Client: A histidine sits at the end of a helix in the site on my target, the regulatory protein MarR from Clostridia.

The target sequence is: MLNKRQIMIELDGLFQKVVKEENCQFKELLHENITPAQFMLLKLICHKAECKAADIAQILEVSPAAATNMLERLYKNGWIERGRSEKDRRVVWLKLTPSGKELLTDVEARRIDLMLERFKNVTEEEMVFIKKIFLNVLNNMKPD

My starting nanobody is: EVQLVESGGGLVQAGGSLRLSCVASGINADKGLMAWYRQPPGNERDWVATIYRDDTVYADSVKGRFTVSRDNAKNTLYLQMNSLEPEDTATYYCWDYFFNIWGQGTLVTVSS

This is the structural model for those sequences.
Amino acid sequence: MLNKRQIMIELDGLFQKVVKEENCQFKELLHENITPAQFMLLKLICHKAECKAADIAQILEVSPAAATNMLERLYKNGWIERGRSEKDRRVVWLKLTPSGKELLTDVEARRIDLMLERFKNVTEEEMVFIKKIFLNVLNNMKPD
Amino acid sequence: EVQLVESGGGLVQAGGSLRLSCVASGINADKGLMAWYRQPPGNERDWVATIYRDDTVYADSVKGRFTVSRDNAKNTLYLQMNSLEPEDTATYYCWDYFFNIWGQGTLVTVSS
């Protein structure tokens, strides 16, 4: 039986290779009119309720100026809309437009299809087992 | 600020029912993958159920007894637990995949 340390060394190398290939293919899905960074920002705006421009800077750990520049590009492409709070005009609310929602949905669907092709020889039972392992590992990484 | 708050736990007799709530703040609960987990006393946190859009998946130990639902107007995820057994005694947690955050949990005790 291989010891756990040796197996982990091999898994570390395999994870890095899979991540590298996934990132490369993700960029190819997005080659028209959107960068990976812009797409991830659309996802954040989609998932964060009452998303504000200040939230973007904080979550991405970038300057307010950098966050503003990223958001301006999404606005110019028609993927987000923005407005100021009536209660506090310093607050800029962010929301996906219908075309922004459509783009997000289309790209995510194609990404899942690619992942399913990569996992075509993996059984559903094996996928469930992998999911269980990852969830256990994530639980061990929880911040305190 | 993103936050999950569970409620609805308590003491219940075996065979009884309980409904847990998970109120999401700062998260669009209907847009992503969310899940229920439970941690029995002195044990690891175990997966209970996942909801992604309208699709639900359950652990074998709870299938047929537990149901996940969502109220988008209240931004709230529910876990309906029926036919409870003493082995269901645990602290129940709500989890959001995208932000990888947990609630503080709500204790369910099932007495025989």
């Amino acid at each position: 039986m291989l010891n756990k340390r040796q197996i982990m060394i091999e898994l570390d190398g395999l994870f890095q290779k899979v991540v590298k290939e996934e990132n490369c293919q993700f960029k190819e899905l997005l080659h028209e009119n959107i960068t990976p960074a812009q797409f991830m920002l659309l996802k954040l705006i989609c998932h964060k309720a009452e998303c504000k421009a200040a939230d973007i800077a904080q979550i991405l750990e970038v300057s307010p100026a950098a966050a503003t520049n990223m958001l301006e590009r999404l606005y110019k492409n028609g993927w987000i809309e923005r407005g100021r709070s009536e209660k506090d005009r310093r607050v800029v609310w962010l929301k996906l437009t219908p075309s922004g929602k459509e783009l997000l949905t289309d790209v995510e669907a194609r990404r899942i299809d690619l992942m399913l092709e990569r996992f075509k020889n993996v059984t559903e039972e094996e996928m469930v087992f992998i999911k269980k392992i990852f969830l256990n590992v994530l639980n061990n990484m929880k911040p305190d | 600020e993103v936050q999950l708050v569970e409620s609805g736990g308590g003491l219940v007799q075996a065979g009884g029912s309980l409904r847990l709530s998970c109120v999401a703040s700062g998260i669009n609960a209907d847009k992503g993958l969310m899940a229920w987990y439970r941690q029995p006393p002195g044990n690891e946190r175990d997966w209970v159920a996942t909801i992604y859009r309208d699709d639900t998946v359950y652990a074998d130990s709870v299938k047929g007894r537990f149901t996940v639902s969502r109220d988008n107007a209240k931004n709230t995820l529910y876990l309906q637990m029926n036919s409870l057994e003493p082995e269901d005694t645990a602290t129940y947690y709500c989890w959001d995949y995208f932000f990888n955050i947990w609630g503080q949990g709500t204790l369910v005790t099932v007495s025989s």

How should I read your answers about substitutions?

Consultant: All structures and binding effects here come from calculation, with no experiment behind them. Each round is compared with the template, meaning the best design so far. Numbering runs sequentially along each chain, without an antibody numbering scheme. Your histidine is the target's His47.

Client: The first round is K31W in CDR1, where the binder's lysine rests against the target's Cys46. Does binding survive intact?

Consultant: Yes, and it is predicted to improve. Trp31 keeps the Cys46 contact and also reaches the target's His47 and Leu104. A broad, uncharged side chain probably suits this partly hydrophobic patch better than lysine. K31W enters the template.

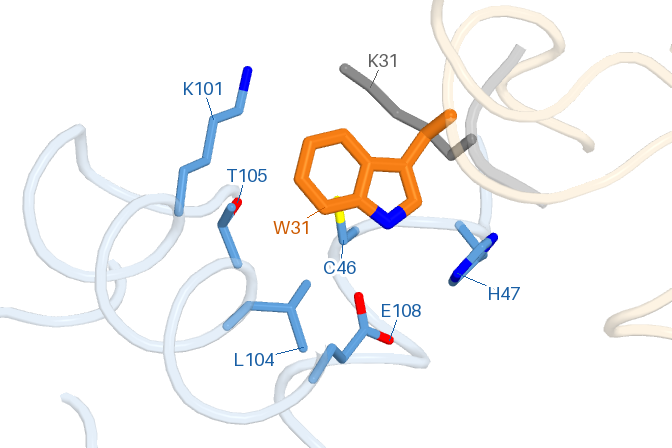
K31W near the target's Cys46, His47 and Leu104, with the old side chain gray, the new one orange and target residues blue. Dashes in these pictures mark polar contacts in a single prediction; some don't hold up in repeat predictions, and the text doesn't count them.

Client: Take G32I in CDR1 with Y52D in CDR2. The glycine grazes the target's His47, and the tyrosine grazes its Glu108. What is the expected affinity change?

Consultant: A large predicted decrease, with no reliable bound arrangement. Isoleucine might crowd the loop, or aspartate might repel Glu108, but this pair cannot tell us which matters.

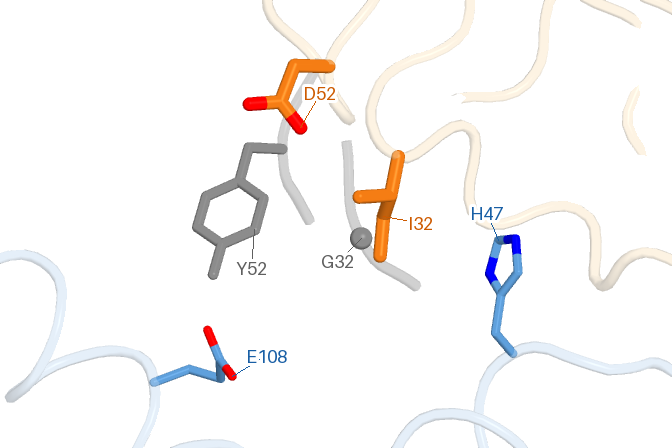
G32I and Y52D with the target's His47 and Glu108.

Client: Asn28 in CDR1 hydrogen-bonds to the backbone of the target's Cys46, makes a backbone-to-backbone bond with His47, and lies against His47 and Ala49. Could you say whether N28P is favourable?

Consultant: No, it is predicted to be very unfavourable, and the complex becomes uncertain. Proline has neither a side-chain amide nor a backbone NH, so it probably cannot reproduce those bonds.

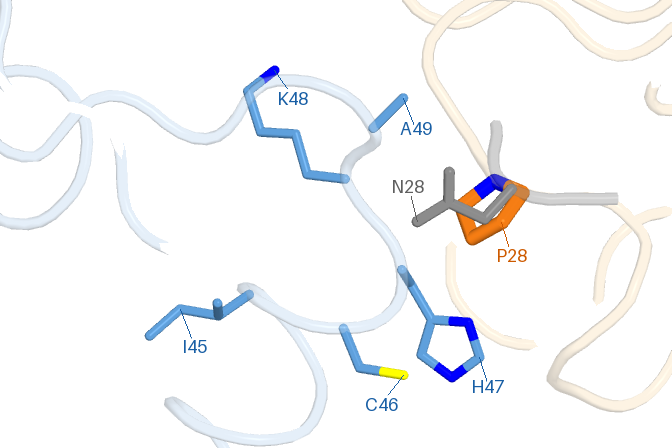
N28P beside the target's Cys46, His47 and Ala49.

Client: Suppose G32L alone were present, replacing the glycine that brushes the target's His47. Would this be a poorer binder?

Consultant: Yes, a poorer one in the prediction. Leu32 finds no lasting contact with the target. Since the isoleucine variant also suffers, I infer that the loop needs glycine's small size or flexibility here.

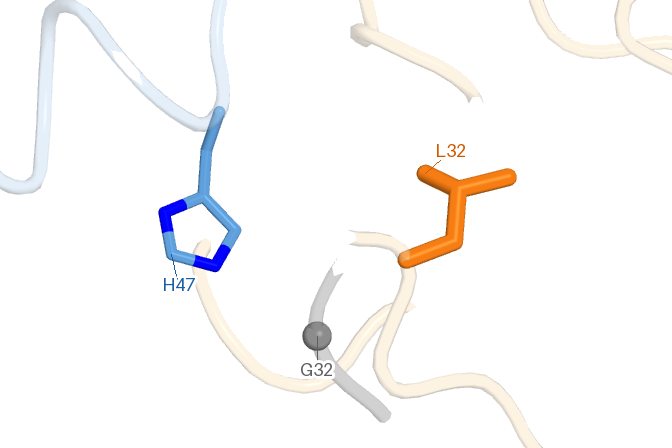
G32L near the target's His47.

Client: Trp95 in CDR3 sits against the target's Leu135. Is W95Y expected to be affinity-enhancing or affinity-reducing?

Consultant: Expected to be enhancing. Tyr95 still covers Leu135, and elsewhere the binder's Tyr52 gains a hydrogen bond to the target's Glu108. The smaller ring may let the nanobody settle differently, though the contacts don't establish the cause. W95Y joins the template.

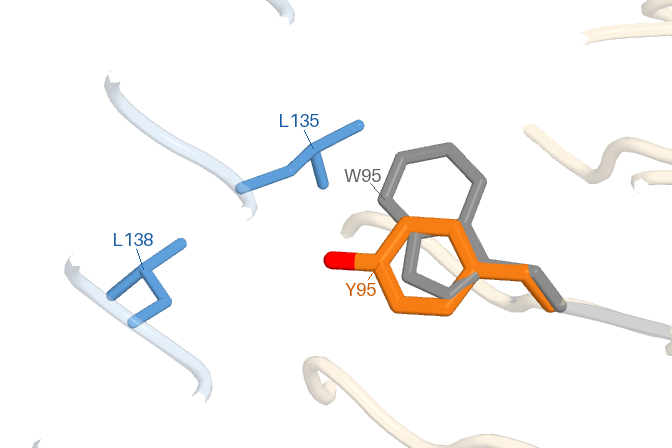
W95Y with the target's Leu135 and Leu138.

Client: Now Y95W with N100K, both in CDR3. Tyr95 touches the target's Leu135, and Asn100 its Leu138. Does binding survive this pair?

Consultant: No, it is predicted to weaken sharply, leaving no convincing pose. Restoring Trp95 recreates the previous template apart from Lys100, so the collapse points to the lysine. Its charge may sit badly beside Leu138 and the target's nearby Lys142.

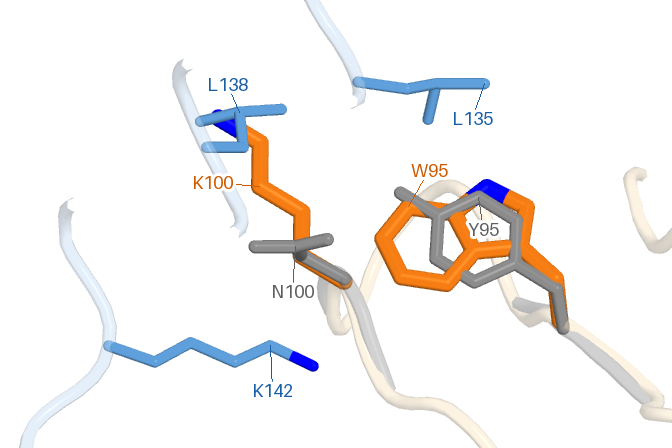
Y95W and N100K laid onto the earlier design's pose, with the target's Leu135, Leu138 and Lys142.

Client: Asp54 in CDR2 has no stable target contact, while Phe99 in CDR3 lies against the target's Leu44, His47 and Lys48. What affinity change is expected for D54G with F99W?

Consultant: A predicted increase. Trp99 keeps those partners, reaches the target's Ile59 and hydrogen-bonds to the His47 backbone. Gly54 makes no steady contact either, and the binder's Asn28 loses touch with Ala49. Tryptophan's larger ring and its NH offer a plausible explanation, but neither substitution appears alone, so the gain belongs to the pair. Both go into the template.

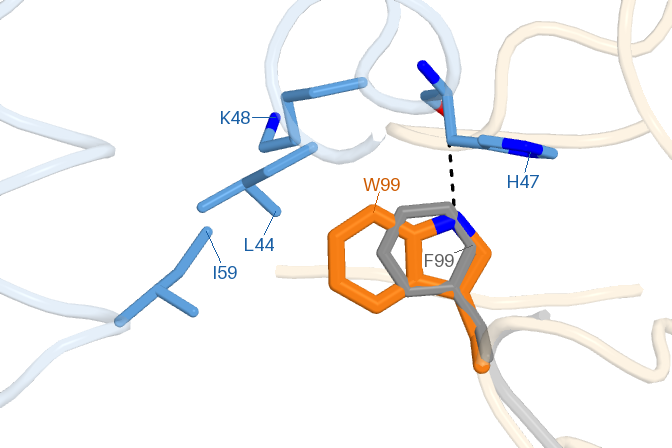
F99W among the target's Leu44, His47, Lys48 and Ile59.

Client: Tyr97 in CDR3 only skims the target's Lys131. Is Y97N a favourable change?

Consultant: It is predicted to be neutral. Asn97 has no consistent target contact. The binder's Trp31, which has drifted from His47, touches it again, while Tyr52 loses its bond to Glu108. The ring at 97 seems to contribute little directly, and the template stays.

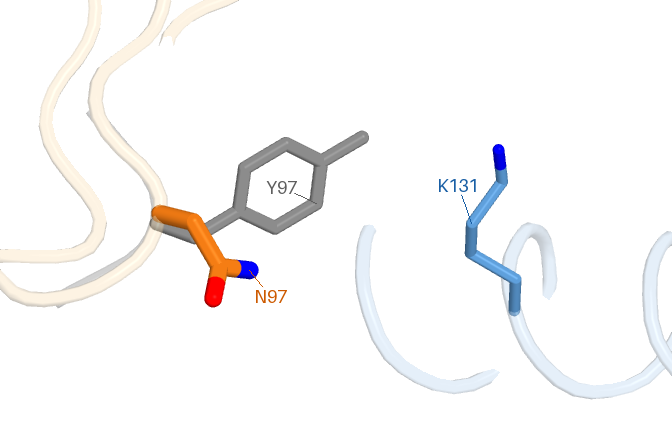
Y97N near the target's Lys131.

Client: Suppose N28M replaced the asparagine that bonds to the backbone of the target's Cys46 and His47 and leans on His47. Would binding be poorer?

Consultant: Yes, far poorer by prediction, with no dependable docking. Methionine retains a backbone NH, unlike proline, yet lacks the side-chain amide. That suggests the asparagine side chain itself matters.

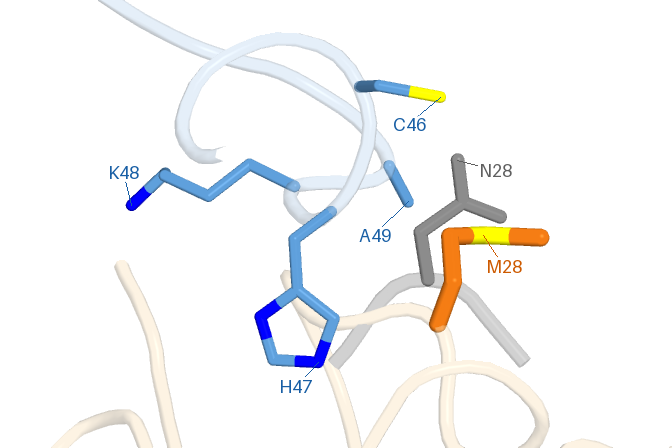
N28M beside the target's Cys46, His47, Lys48 and Ala49.

Client: Gly26 in CDR1 shares a backbone-to-backbone hydrogen bond with the target's Ala49. Should G26F enhance affinity or reduce it?

Consultant: It is expected to reduce it greatly, and no clear pose emerges. Glycine allows close approach and unusual backbone angles, either of which this bond may require.

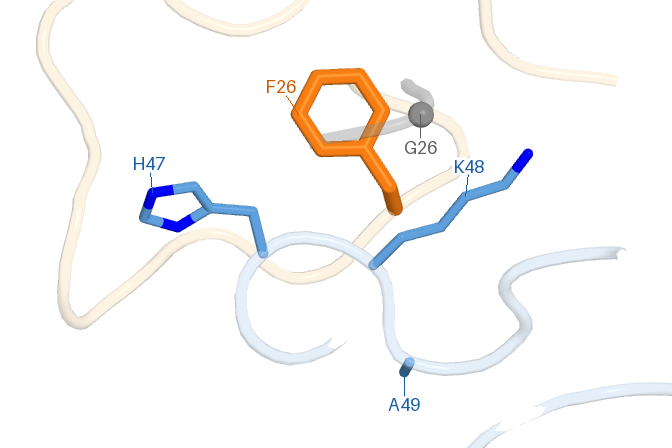
G26F near the target's His47, Lys48 and Ala49.

Client: Consider N28M with R53D. Asn28 bonds to the target's Cys46 and His47. Arg53 in CDR2, which forms a salt bridge with the target's Glu108 in the starting design, now just brushes Thr105. Does binding come through intact?

Consultant: No, modelled binding falls steeply and the placement is unreliable. N28M does that by itself, so we learn nothing separate about reversing the charge at 53.

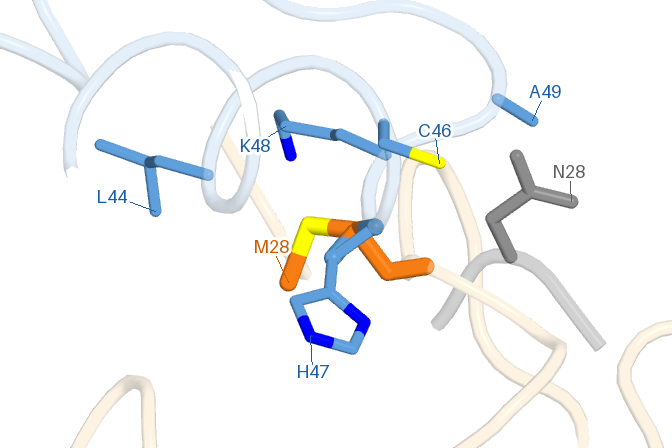
N28M with the target's Leu44, Cys46, His47 and Ala49.

Client: In the current template, Trp31 lies against the target's Cys46, Lys101 and Leu104. What change do you expect from W31M?

Consultant: None to speak of in predicted affinity. Met31 touches only Cys46, yet does about as well. The advantage over lysine may therefore come from having an uncharged, hydrophobic side chain more than from tryptophan's reach. The template keeps Trp31.

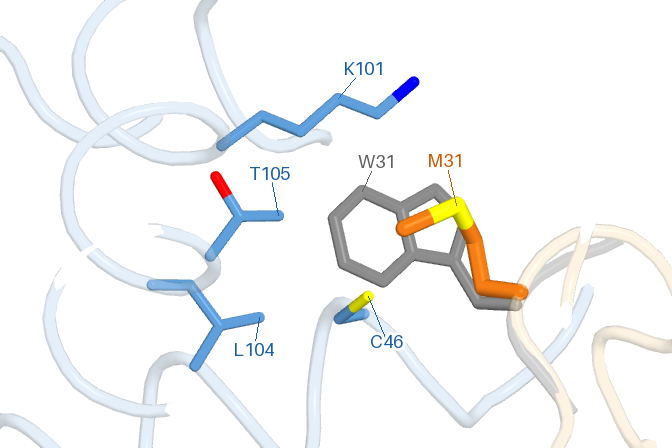
W31M with the target's Cys46, Lys101, Leu104 and Thr105.

Client: Ile27 in CDR1 lightly touches the target's His47 and Ala49, and Tyr95 covers its Leu135. Could you say whether I27W with Y95H is favourable?

Consultant: No, the prediction is strongly unfavourable, without a trustworthy complex. Tryptophan could distort the loop between the binder's Gly26 and Asn28, or histidine could be too polar a partner for Leu135. Their effects cannot be separated.

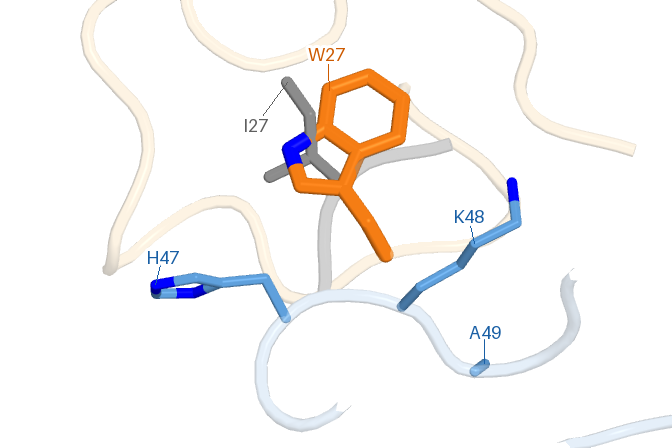
I27W near the target's His47, Lys48 and Ala49.

Client: Suppose Y52D came alone, replacing the tyrosine that hydrogen-bonds to the target's Glu108. Would the nanobody bind more poorly?

Consultant: No, it is predicted to be about as good as before, although Asp52 makes no regular contact. That bond looks dispensable, and the template is unchanged. This also shifts suspicion in the earlier pair toward G32I, though the template differs between those rounds.

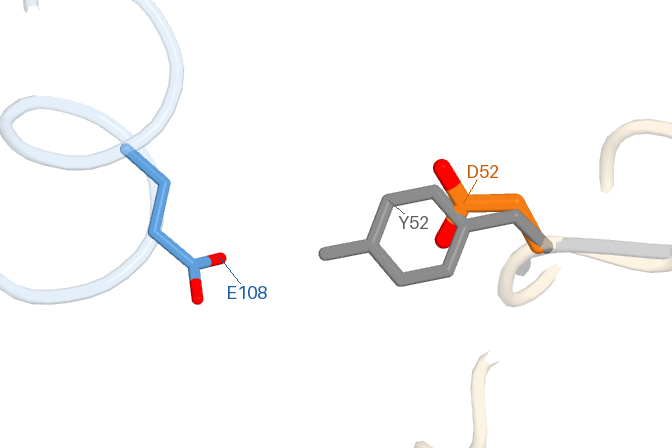
Y52D near the target's Glu108.

Client: Back at Gly26, with its backbone bond to the target's Ala49, is G26L expected to be enhancing or reducing?

Consultant: Expected to be heavily reducing, with no well-defined pose. Leucine fares like phenylalanine, so the trouble is probably bulk or lost backbone freedom, whether or not the side chain is aromatic.

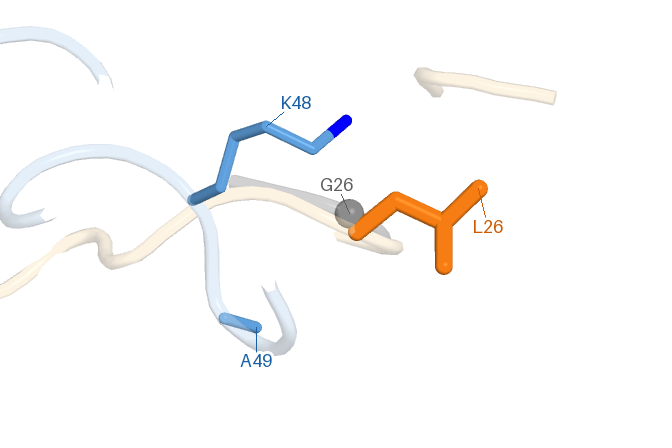
G26L beside the target's Lys48 and Ala49.

Client: Does binding survive Y97H, at the tyrosine that skims the target's Lys131?

Consultant: No, it weakens drastically in the prediction, and the nanobody has no assured position. Asparagine is tolerated here and tyrosine hardly touches the target, so the contacts don't explain this result.

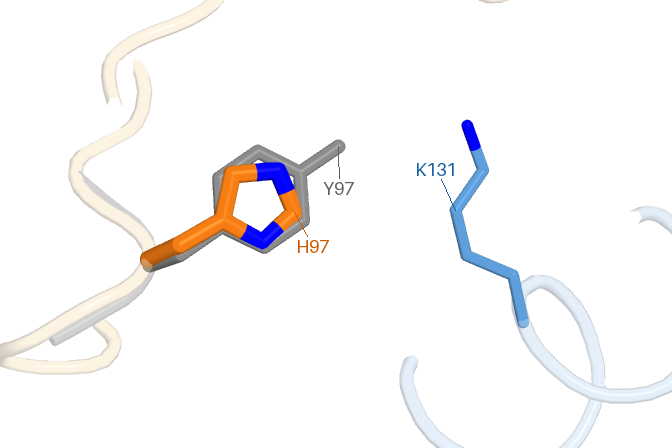
Y97H laid onto the earlier design's pose, near the target's Lys131.

Client: What affinity change is expected for N28T, given the asparagine's bonds to the backbone of the target's Cys46 and His47?

Consultant: A large computed decrease, again without a credible pose. Threonine can form hydrogen bonds, but it is shorter and branches next to the backbone. Together with proline and methionine, it suggests that this position needs asparagine's particular reach and geometry.

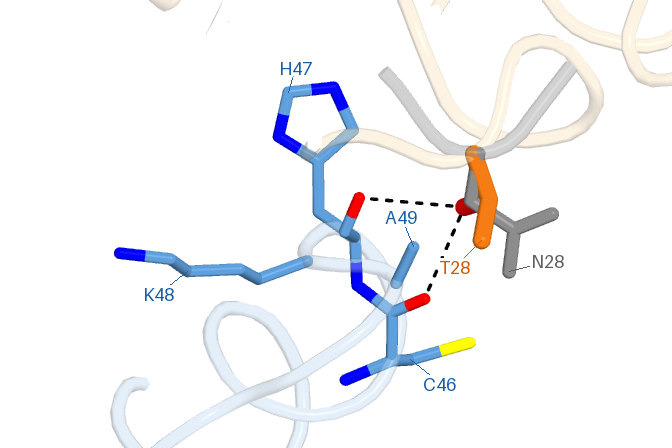
N28T beside the target's Cys46, His47, Lys48 and Ala49.

Client: Y52F removes the hydroxyl from the tyrosine that bonds to the target's Glu108. Is that favourable?

Consultant: Neither favourable nor harmful, as predicted binding hardly moves. Phe52 has no persistent target contact. As with aspartate, losing the bond seems to cost little, so that bond is unlikely to explain the gain from W95Y. The template keeps Tyr52.

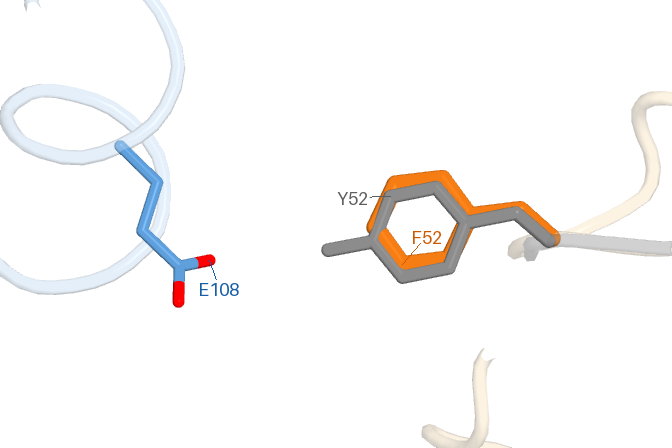
Y52F near the target's Glu108.

Client: Which design comes out best overall?

Consultant: The one carrying K31W, D54G, W95Y and F99W. It is predicted to bind far better than the starting nanobody, although confidence in its modelled interface is only moderate.

Its sequence is: EVQLVESGGGLVQAGGSLRLSCVASGINADWGLMAWYRQPPGNERDWVATIYRGDTVYADSVKGRFTVSRDNAKNTLYLQMNSLEPEDTATYYCYDYFWNIWGQGTLVTVSS

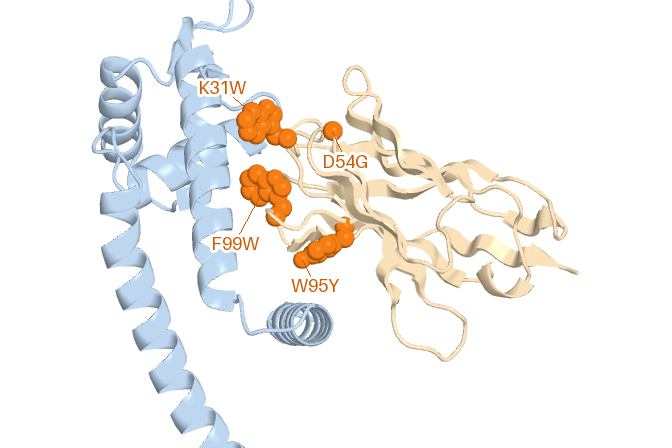
The whole final complex, with the target pale blue, the binder pale orange and side chains that differ from the start as orange spheres.

Client: So what does this target want from a binder?

Consultant: The predictions favor a close backbone fit along the target's Cys46 to Ala49, supplied by the binder's Gly26 and Asn28. They also favor glycine at binder position 32, and an uncharged, hydrophobic residue at 31, either tryptophan or methionine, against the target's Cys46.

In CDR3, the favored design surrounds the target's Leu44 and His47 with aromatic rings. Phe98, which is never varied, also touches Lys43, while Trp99, introduced alongside Gly54, reaches Ile59 and bonds to the His47 backbone. On the target's Leu135, tyrosine is preferred to tryptophan at binder position 95, with framework Tyr37 sharing that contact. The binder's Asn100 meets the target's Leu138, and its framework Glu44 forms a salt bridge with the target's Lys132, whose value is untested.

Binder position 52 appears forgiving. The predictions argue against bulk at 26 or 32, replacing Asn28, lysine at 100 and histidine at 97.